Client: The site on ferrous iron transport protein A from Bacteroidota mixes an exposed, oily loop with charged side chains on nearby strands and helices. How does a nanobody cover the one while satisfying the other?

The target sequence is MQRRYRTIKDLKINESAKAIAFEDSNLACKLTSMGVLPGTRIEMIRTSPFGSAYYVKADGVRLALREEEAASILLEA

The starting nanobody is QVQLQQSGGGLVQAGGSLRLSCAASGRGFTILIMGWFRQAPGKEREFVGGIDWETGSTTYADSVRGRFTISRDDAKATVYLQMNSLKPEDTAVYYCATEVLISGRSGSGVEEIWGQGTQVTVSS

A model of the two together, with the target as the first chain:
Amino acid sequence: MQRRYRTIKDLKINESAKAIAFEDSNLACKLTSMGVLPGTRIEMIRTSPFGSAYYVKADGVRLALREEEAASILLEA
Amino acid sequence: QVQLQQSGGGLVQAGGSLRLSCAASGRGFTILIMGWFRQAPGKEREFVGGIDWETGSTTYADSVRGRFTISRDDAKATVYLQMNSLKPEDTAVYYCATEVLISGRSGSGVEEIWGQGTQVTVSS
């Protein structure tokens, strides 16, 4: 595969994209339990004040993701 | 479920010192990082400094480096900001903030909590 997918860390505020896969299989079970699946539409809301969390909406549901979780969610181009 | 209680602040002459305190209270939380932001009238809120709760590592904004010192009391879940060599430009509302883990929350359980703010006024 010749091109790198975006992650949630690449979204601009108020930008949305569909999740397509998880880069880290160890996190996949946790992310699925939080409602993040391939096909889930992710909207970037903002980062936390010290940068330890990314606040997003996953199909309209508000979630706080840690940096490693946000980095593991691959998005459509 | 988690609250921040700020104390300190007030009016001081340029060159003077002040110490701010901020205590986290509540149940079922773990502090990840704690620190301060400030907002002067007509300006955006800016980072002042913070301390990583696990390692004790401190970080400061360039504008306060060498003049402000962050310390903590782990037993009291309290962070302190010692402000020395104060300048009129340091006049602002100072906000304590923390990022904590709270079990049972959606997502990773990371929450941000803010204090109510305290005025610091540095007169010439």

Consultant: Every structure and outcome here is a computed prediction, untested by experiment. Numbering runs sequentially along each chain, with no antibody scheme.

At the start, the target's loop residue F50 nestles against binder I33, F37, F47 and A97, and target P49 against binder F37 and W114. In CDR3, E99 hydrogen-bonds to that loop, E112 forms a salt bridge with target R46, and S108 and V110 lie on the target's strands. Each variant is compared with the parent sequence, meaning the best design up to that point.

Client: Is the G107S variant, in CDR3, a stronger binder?

Consultant: No, it is predicted to bind about as well. The glycine only grazes target M34 and L63, and the serine only grazes K30, M34 and A64. Its hydroxyl finds no steady partner, and the parent sequence stays.

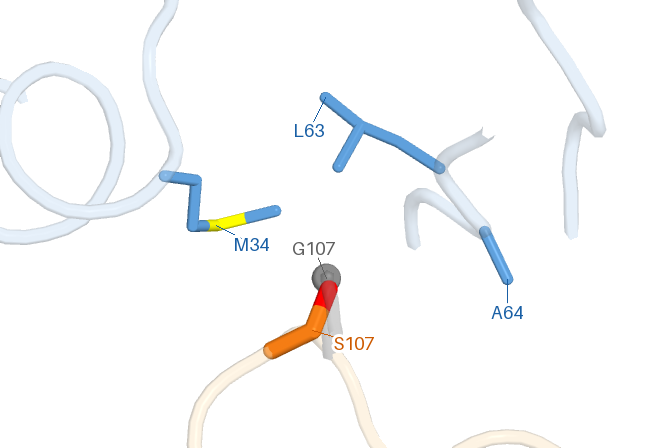
G107S near target M34, L63 and A64, with the old side chain gray, the new one orange and target residues blue. The close-ups each come from a single predicted structure, whose polar contacts are dashed; the text follows the consensus of the predictions, so the two can differ.

Client: Should I consider I33Q, in CDR1, a downgrade?

Consultant: Yes, a predicted downgrade. Isoleucine rests against target F50, whereas the glutamine variant has no reliable docked arrangement. The swap may give up nonpolar contact without enough in return, so I33 stays.

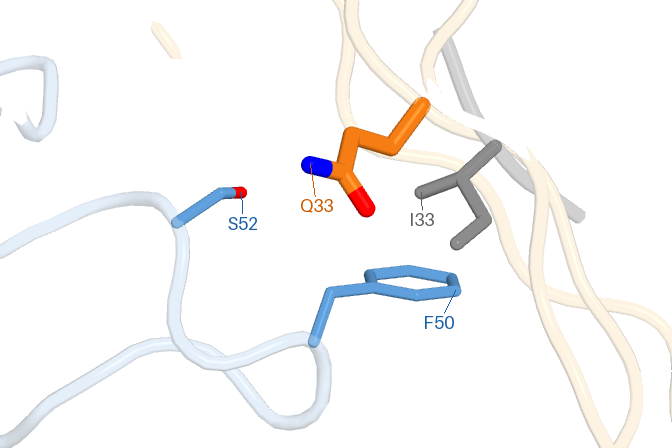
I33Q with target F50 and S52.

Client: I need a binder at least as good as the parent sequence. Does E112Y, in CDR3, clear that bar?

Consultant: No, it is predicted to fall short. The glutamate pairs with target R46, hydrogen-bonds to Y55 and lies against P49. The tyrosine variant cannot be placed with confidence, plausibly because a bulky neutral ring cannot replace the salt bridge. We keep E112.

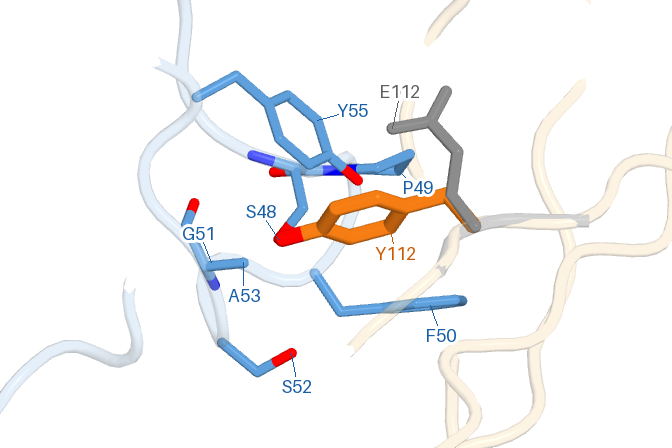
E112Y, laid onto the parent's pose, with target S48 through A53 and Y55.

Client: Does E112H bind more strongly?

Consultant: No, it is expected to be weaker, and its position on the target is also uncertain. Histidine can hydrogen-bond but offers target R46 no negative charge. Both swaps suggest that the acid matters, and E112 remains.

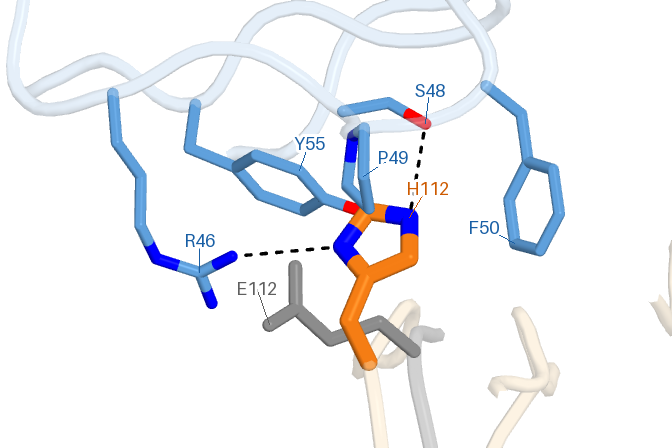
E112H with target R46, S48, P49, F50 and Y55.

Client: Is I33K a step down from the parent sequence?

Consultant: No, it is a predicted upgrade and becomes the parent sequence. Like isoleucine, lysine lies against target F50, but it also hydrogen-bonds to that residue's backbone and forms a salt bridge with target E67. Binder L32 and E99 gain packing against target S52, and binder L101 against R66.

Lysine's carbon chain probably supplies the oily contact while its tip reaches the acid. Glutamine, shorter and uncharged, cannot make that salt bridge.

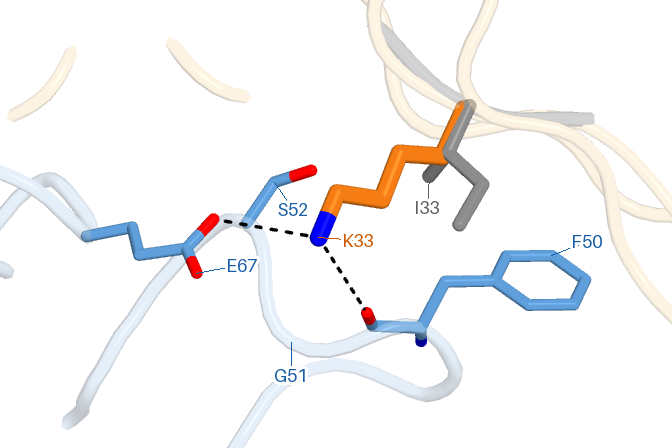
I33K, with the old binder laid onto the new pose, beside target F50, G51, S52 and E67.

Client: Does S106R, in CDR3, at least match the parent sequence?

Consultant: Yes, it matches it in the predictions. Neither serine nor arginine holds a steady contact with the target. Elsewhere, binder S108 trades packing on target A64 for a hydrogen bond to its backbone, V110 gains contact with target S52 and A64, and E112 loses contact with S48. These shifts seem to balance, and the swap is not adopted.

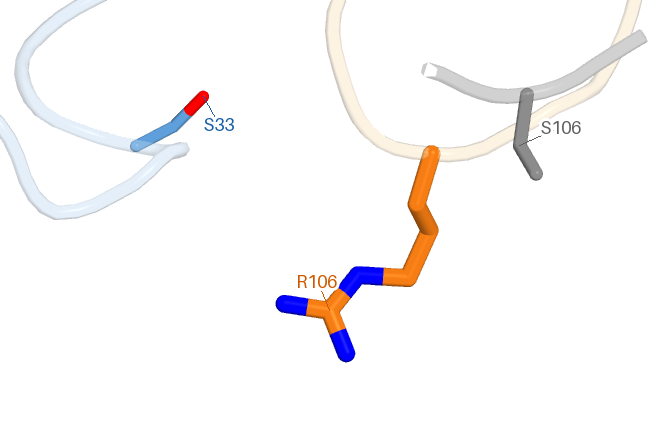
S106R with target S33.

Client: Do T98S, L101P and S106R together, all in CDR3, make a stronger binder?

Consultant: Yes, stronger by prediction, and all three enter the parent sequence. Position 98 just brushes target F50 before and after. P101 touches target R66 more lightly than leucine does, and R106 now skims the target from V61 to A64. Binder S108 exchanges packing on A64 for a backbone-to-backbone hydrogen bond, and the V110 backbone bonds to target Y55.

Proline restricts the backbone and may help shape CDR3, but this variant cannot assign the credit to any one swap.

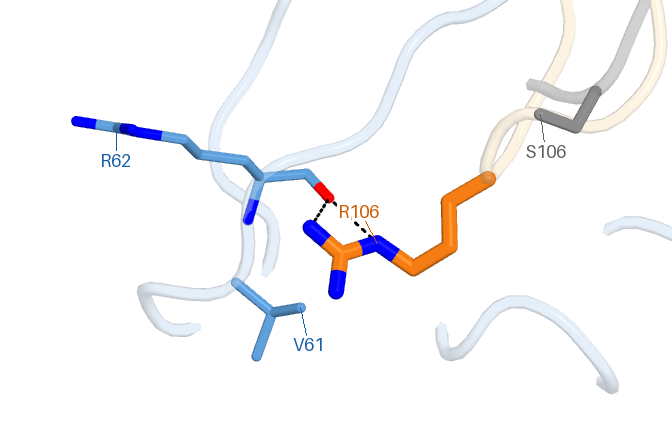
S106R, with the old binder laid onto the new pose, beside target V61 and R62.

Client: Would G35S, in CDR1, count as a downgrade?

Consultant: Yes, a large predicted downgrade. The glycine sits at the edge of contact with target F50, and with serine no dependable pose emerges. Glycine probably leaves room for the ring, which even a small side chain could crowd. G35 stays.

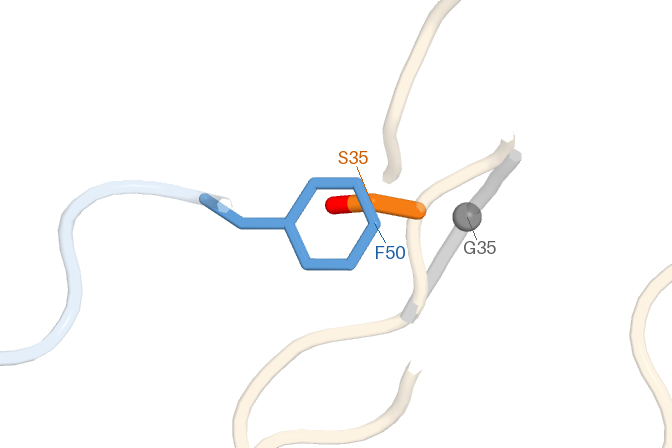
G35S, laid onto the parent's pose, with target F50.

Client: Does E99S meet the standard of the parent sequence?

Consultant: No, it is predicted to fall far short. The glutamate hydrogen-bonds to target S48 and S52 and to the backbone of F50 and S52, while lying along the loop. The serine variant has no trustworthy placement. A short, neutral side chain presumably cannot hold that network together, so we keep E99.

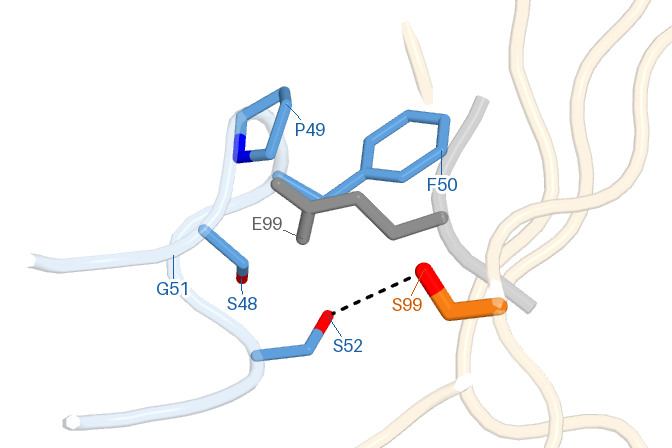
E99S with target S48 through S52.

Client: Is E99D a stronger binder?

Consultant: No, it is predicted to be much weaker, and E99 stays. Aspartate keeps the charge and the same hydrogen-bond partners, but loses packing against target S48 and P49. Being one carbon shorter, it may reach those partners only with strain. Length appears to matter, although the contacts only partly explain so large a drop.

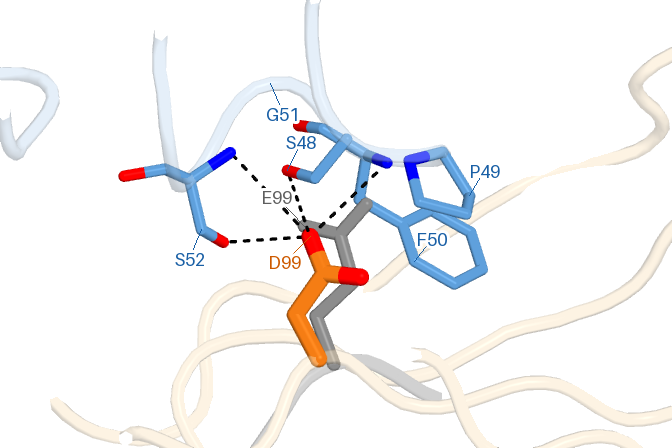
E99D with target S48 through S52.

Client: Is the variant with G35I, A97R and G109A a downgrade?

Consultant: Yes, a steep predicted downgrade, and none of the swaps is kept. In the parent sequence, G35 and A97 border target F50, while G109 in CDR3 skims target A53, Y55, A64 and R66. With all three enlarged, the complex cannot be modelled confidently. Crowding around F50 would fit the G35S result, but the blame cannot be divided.

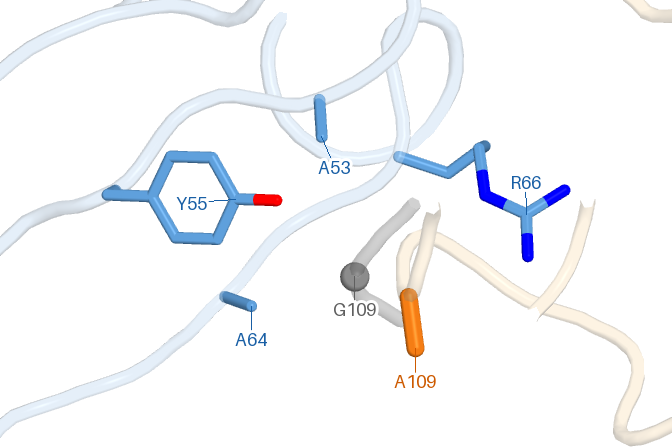
G109A, laid onto the parent's pose, with target A53, Y55, A64 and R66.

Client: Does G107K clear the bar set by the parent sequence?

Consultant: Yes, it is predicted to surpass it, and it becomes the parent sequence. The glycine's light touches on target M34, L63 and A64 give way to a hydrogen bond from the K107 backbone to target K30, on a helix. The binder's G104 backbone also bonds to K30.

Binder S108 gains packing on target M34 and a bond to the R66 backbone, giving up its backbone bond with A64 and its packing on R66. E99 loses packing on S48. The gain seems to come from CDR3 settling against the helix, though the contacts do not show why lysine achieves this and serine does not.

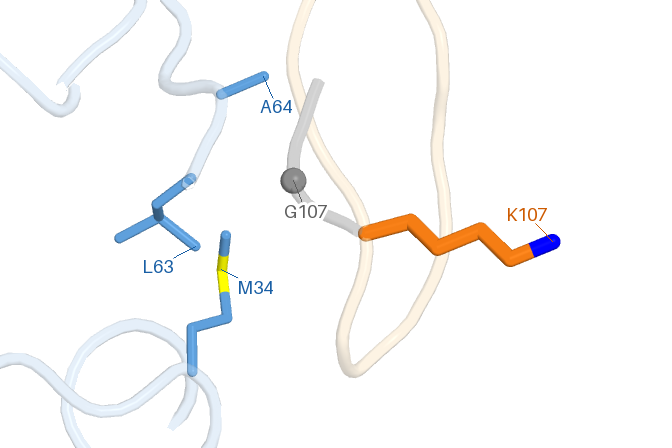
G107K with target M34, L63 and A64.

Client: Does P101L, restoring the leucine, strengthen binding?

Consultant: No, predicted binding is far weaker, so P101 stays. Leucine presses more closely on target R66 than proline does, and E99 gains packing on target S48 and P49. But binder L32 leaves R66, and both G104 and K107 lose their bonds to target K30. This isolates the proline's value in the present sequence, probably as a brace for CDR3.

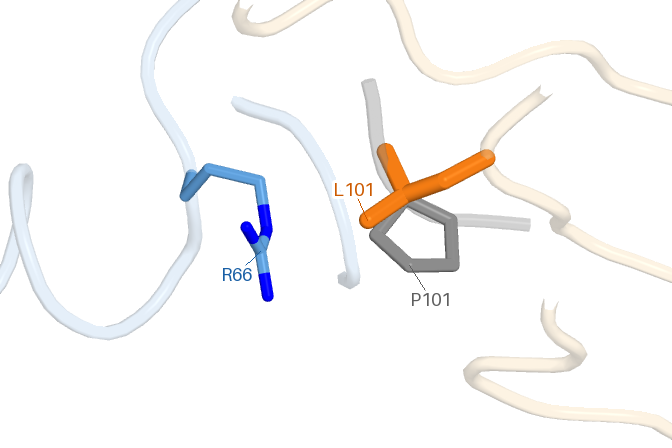
P101L with target R66.

Client: Should L32Q, in CDR1, be considered a downgrade?

Consultant: Yes, the predictions make it one. Leucine lies against target S52 and R66. Glutamine keeps the first contact, loses the second and hydrogen-bonds to target E68, while the binder's I102 backbone bonds to R66. Those new bonds apparently do not repay the lost packing, and L32 remains.

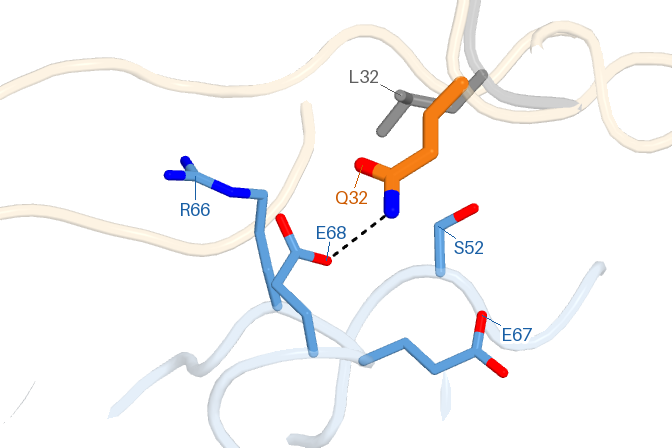
L32Q with target S52, R66, E67 and E68.

Client: Is the combination of L32F, G50F in CDR2 and S108G at least as good as the parent sequence?

Consultant: No, it falls short in the predictions and is set aside. F32 keeps leucine's contacts, and the binder's new F50 packs against the target's F50, which glycine only grazes. G108 and G109 bond to target R66 through their backbones, but serine's packing on target M34 and its bond to E69 disappear. So do both bonds to target K30 and the bond from E112 to Y55. These losses may outweigh the added aromatic contact, though no swap is isolated.

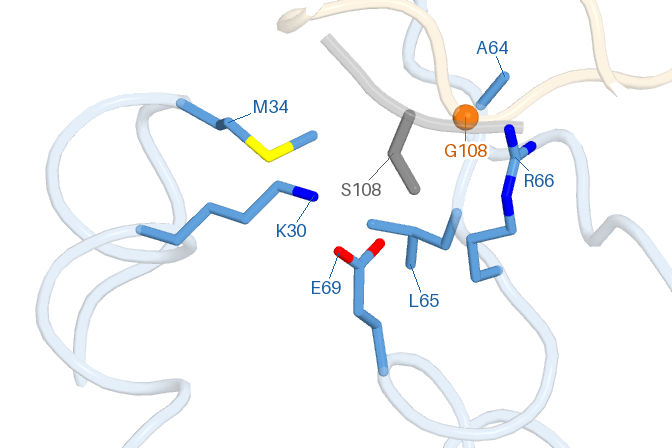
S108G with target K30, M34, A64, L65, R66 and E69.

Client: Do L32R, S108A and V110R give a stronger binder?

Consultant: No, a far weaker one is predicted. In the parent sequence, L32 rests on target S52 and R66, V110 on S52 and A53, and S108 bonds to R66 and E69. The variant has no convincing pose. Two arginines near target R66 could repel it, and alanine lacks serine's hydroxyl, but these effects cannot be separated. None is kept.

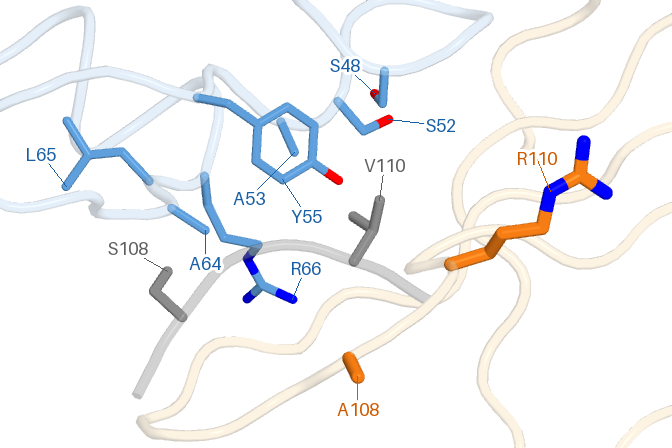
S108A and V110R, laid onto the parent's pose, with target S48, S52, A53, Y55, A64, L65 and R66.

Client: Which design comes out best?

Consultant: The one carrying I33K, T98S, L101P, S106R and G107K. It is predicted to bind far better than the start, with a confidently modelled interface.

Its sequence is QVQLQQSGGGLVQAGGSLRLSCAASGRGFTILKMGWFRQAPGKEREFVGGIDWETGSTTYADSVRGRFTISRDDAKATVYLQMNSLKPEDTAVYYCASEVPISGRRKSGVEEIWGQGTQVTVSS

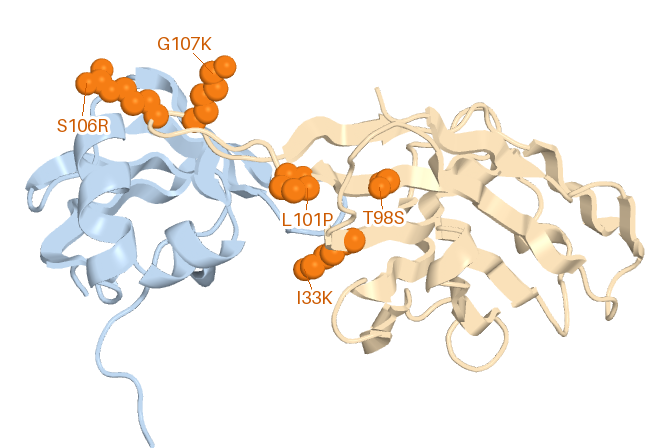
The final complex, with the target pale blue, the binder pale orange and side chains that differ from the start as orange spheres.

Client: What does this target want from a binder?

Consultant: The predictions favor a nonpolar pocket for target P49 and F50, lined by binder F37, F47, A97 and W114, with G35 leaving room. Around it they favor lysine at 33 for target F50 and E67, a full-length glutamate at 99 for the loop, and glutamate at 112 for R46 and Y55.

They also favor nonpolar L32 and V110 beside target S52, and a CDR3 containing P101 and K107. In that loop, the backbone of G104, R105 and K107 bonds to target K30 and S33, while S108 reaches M34, R66 and E69.

They disfavor adding a side chain at binder position 35, shortening 99, removing the acid at 112, placing glutamine at 32 or 33, and gaining local packing at the expense of CDR3's hold on the helix.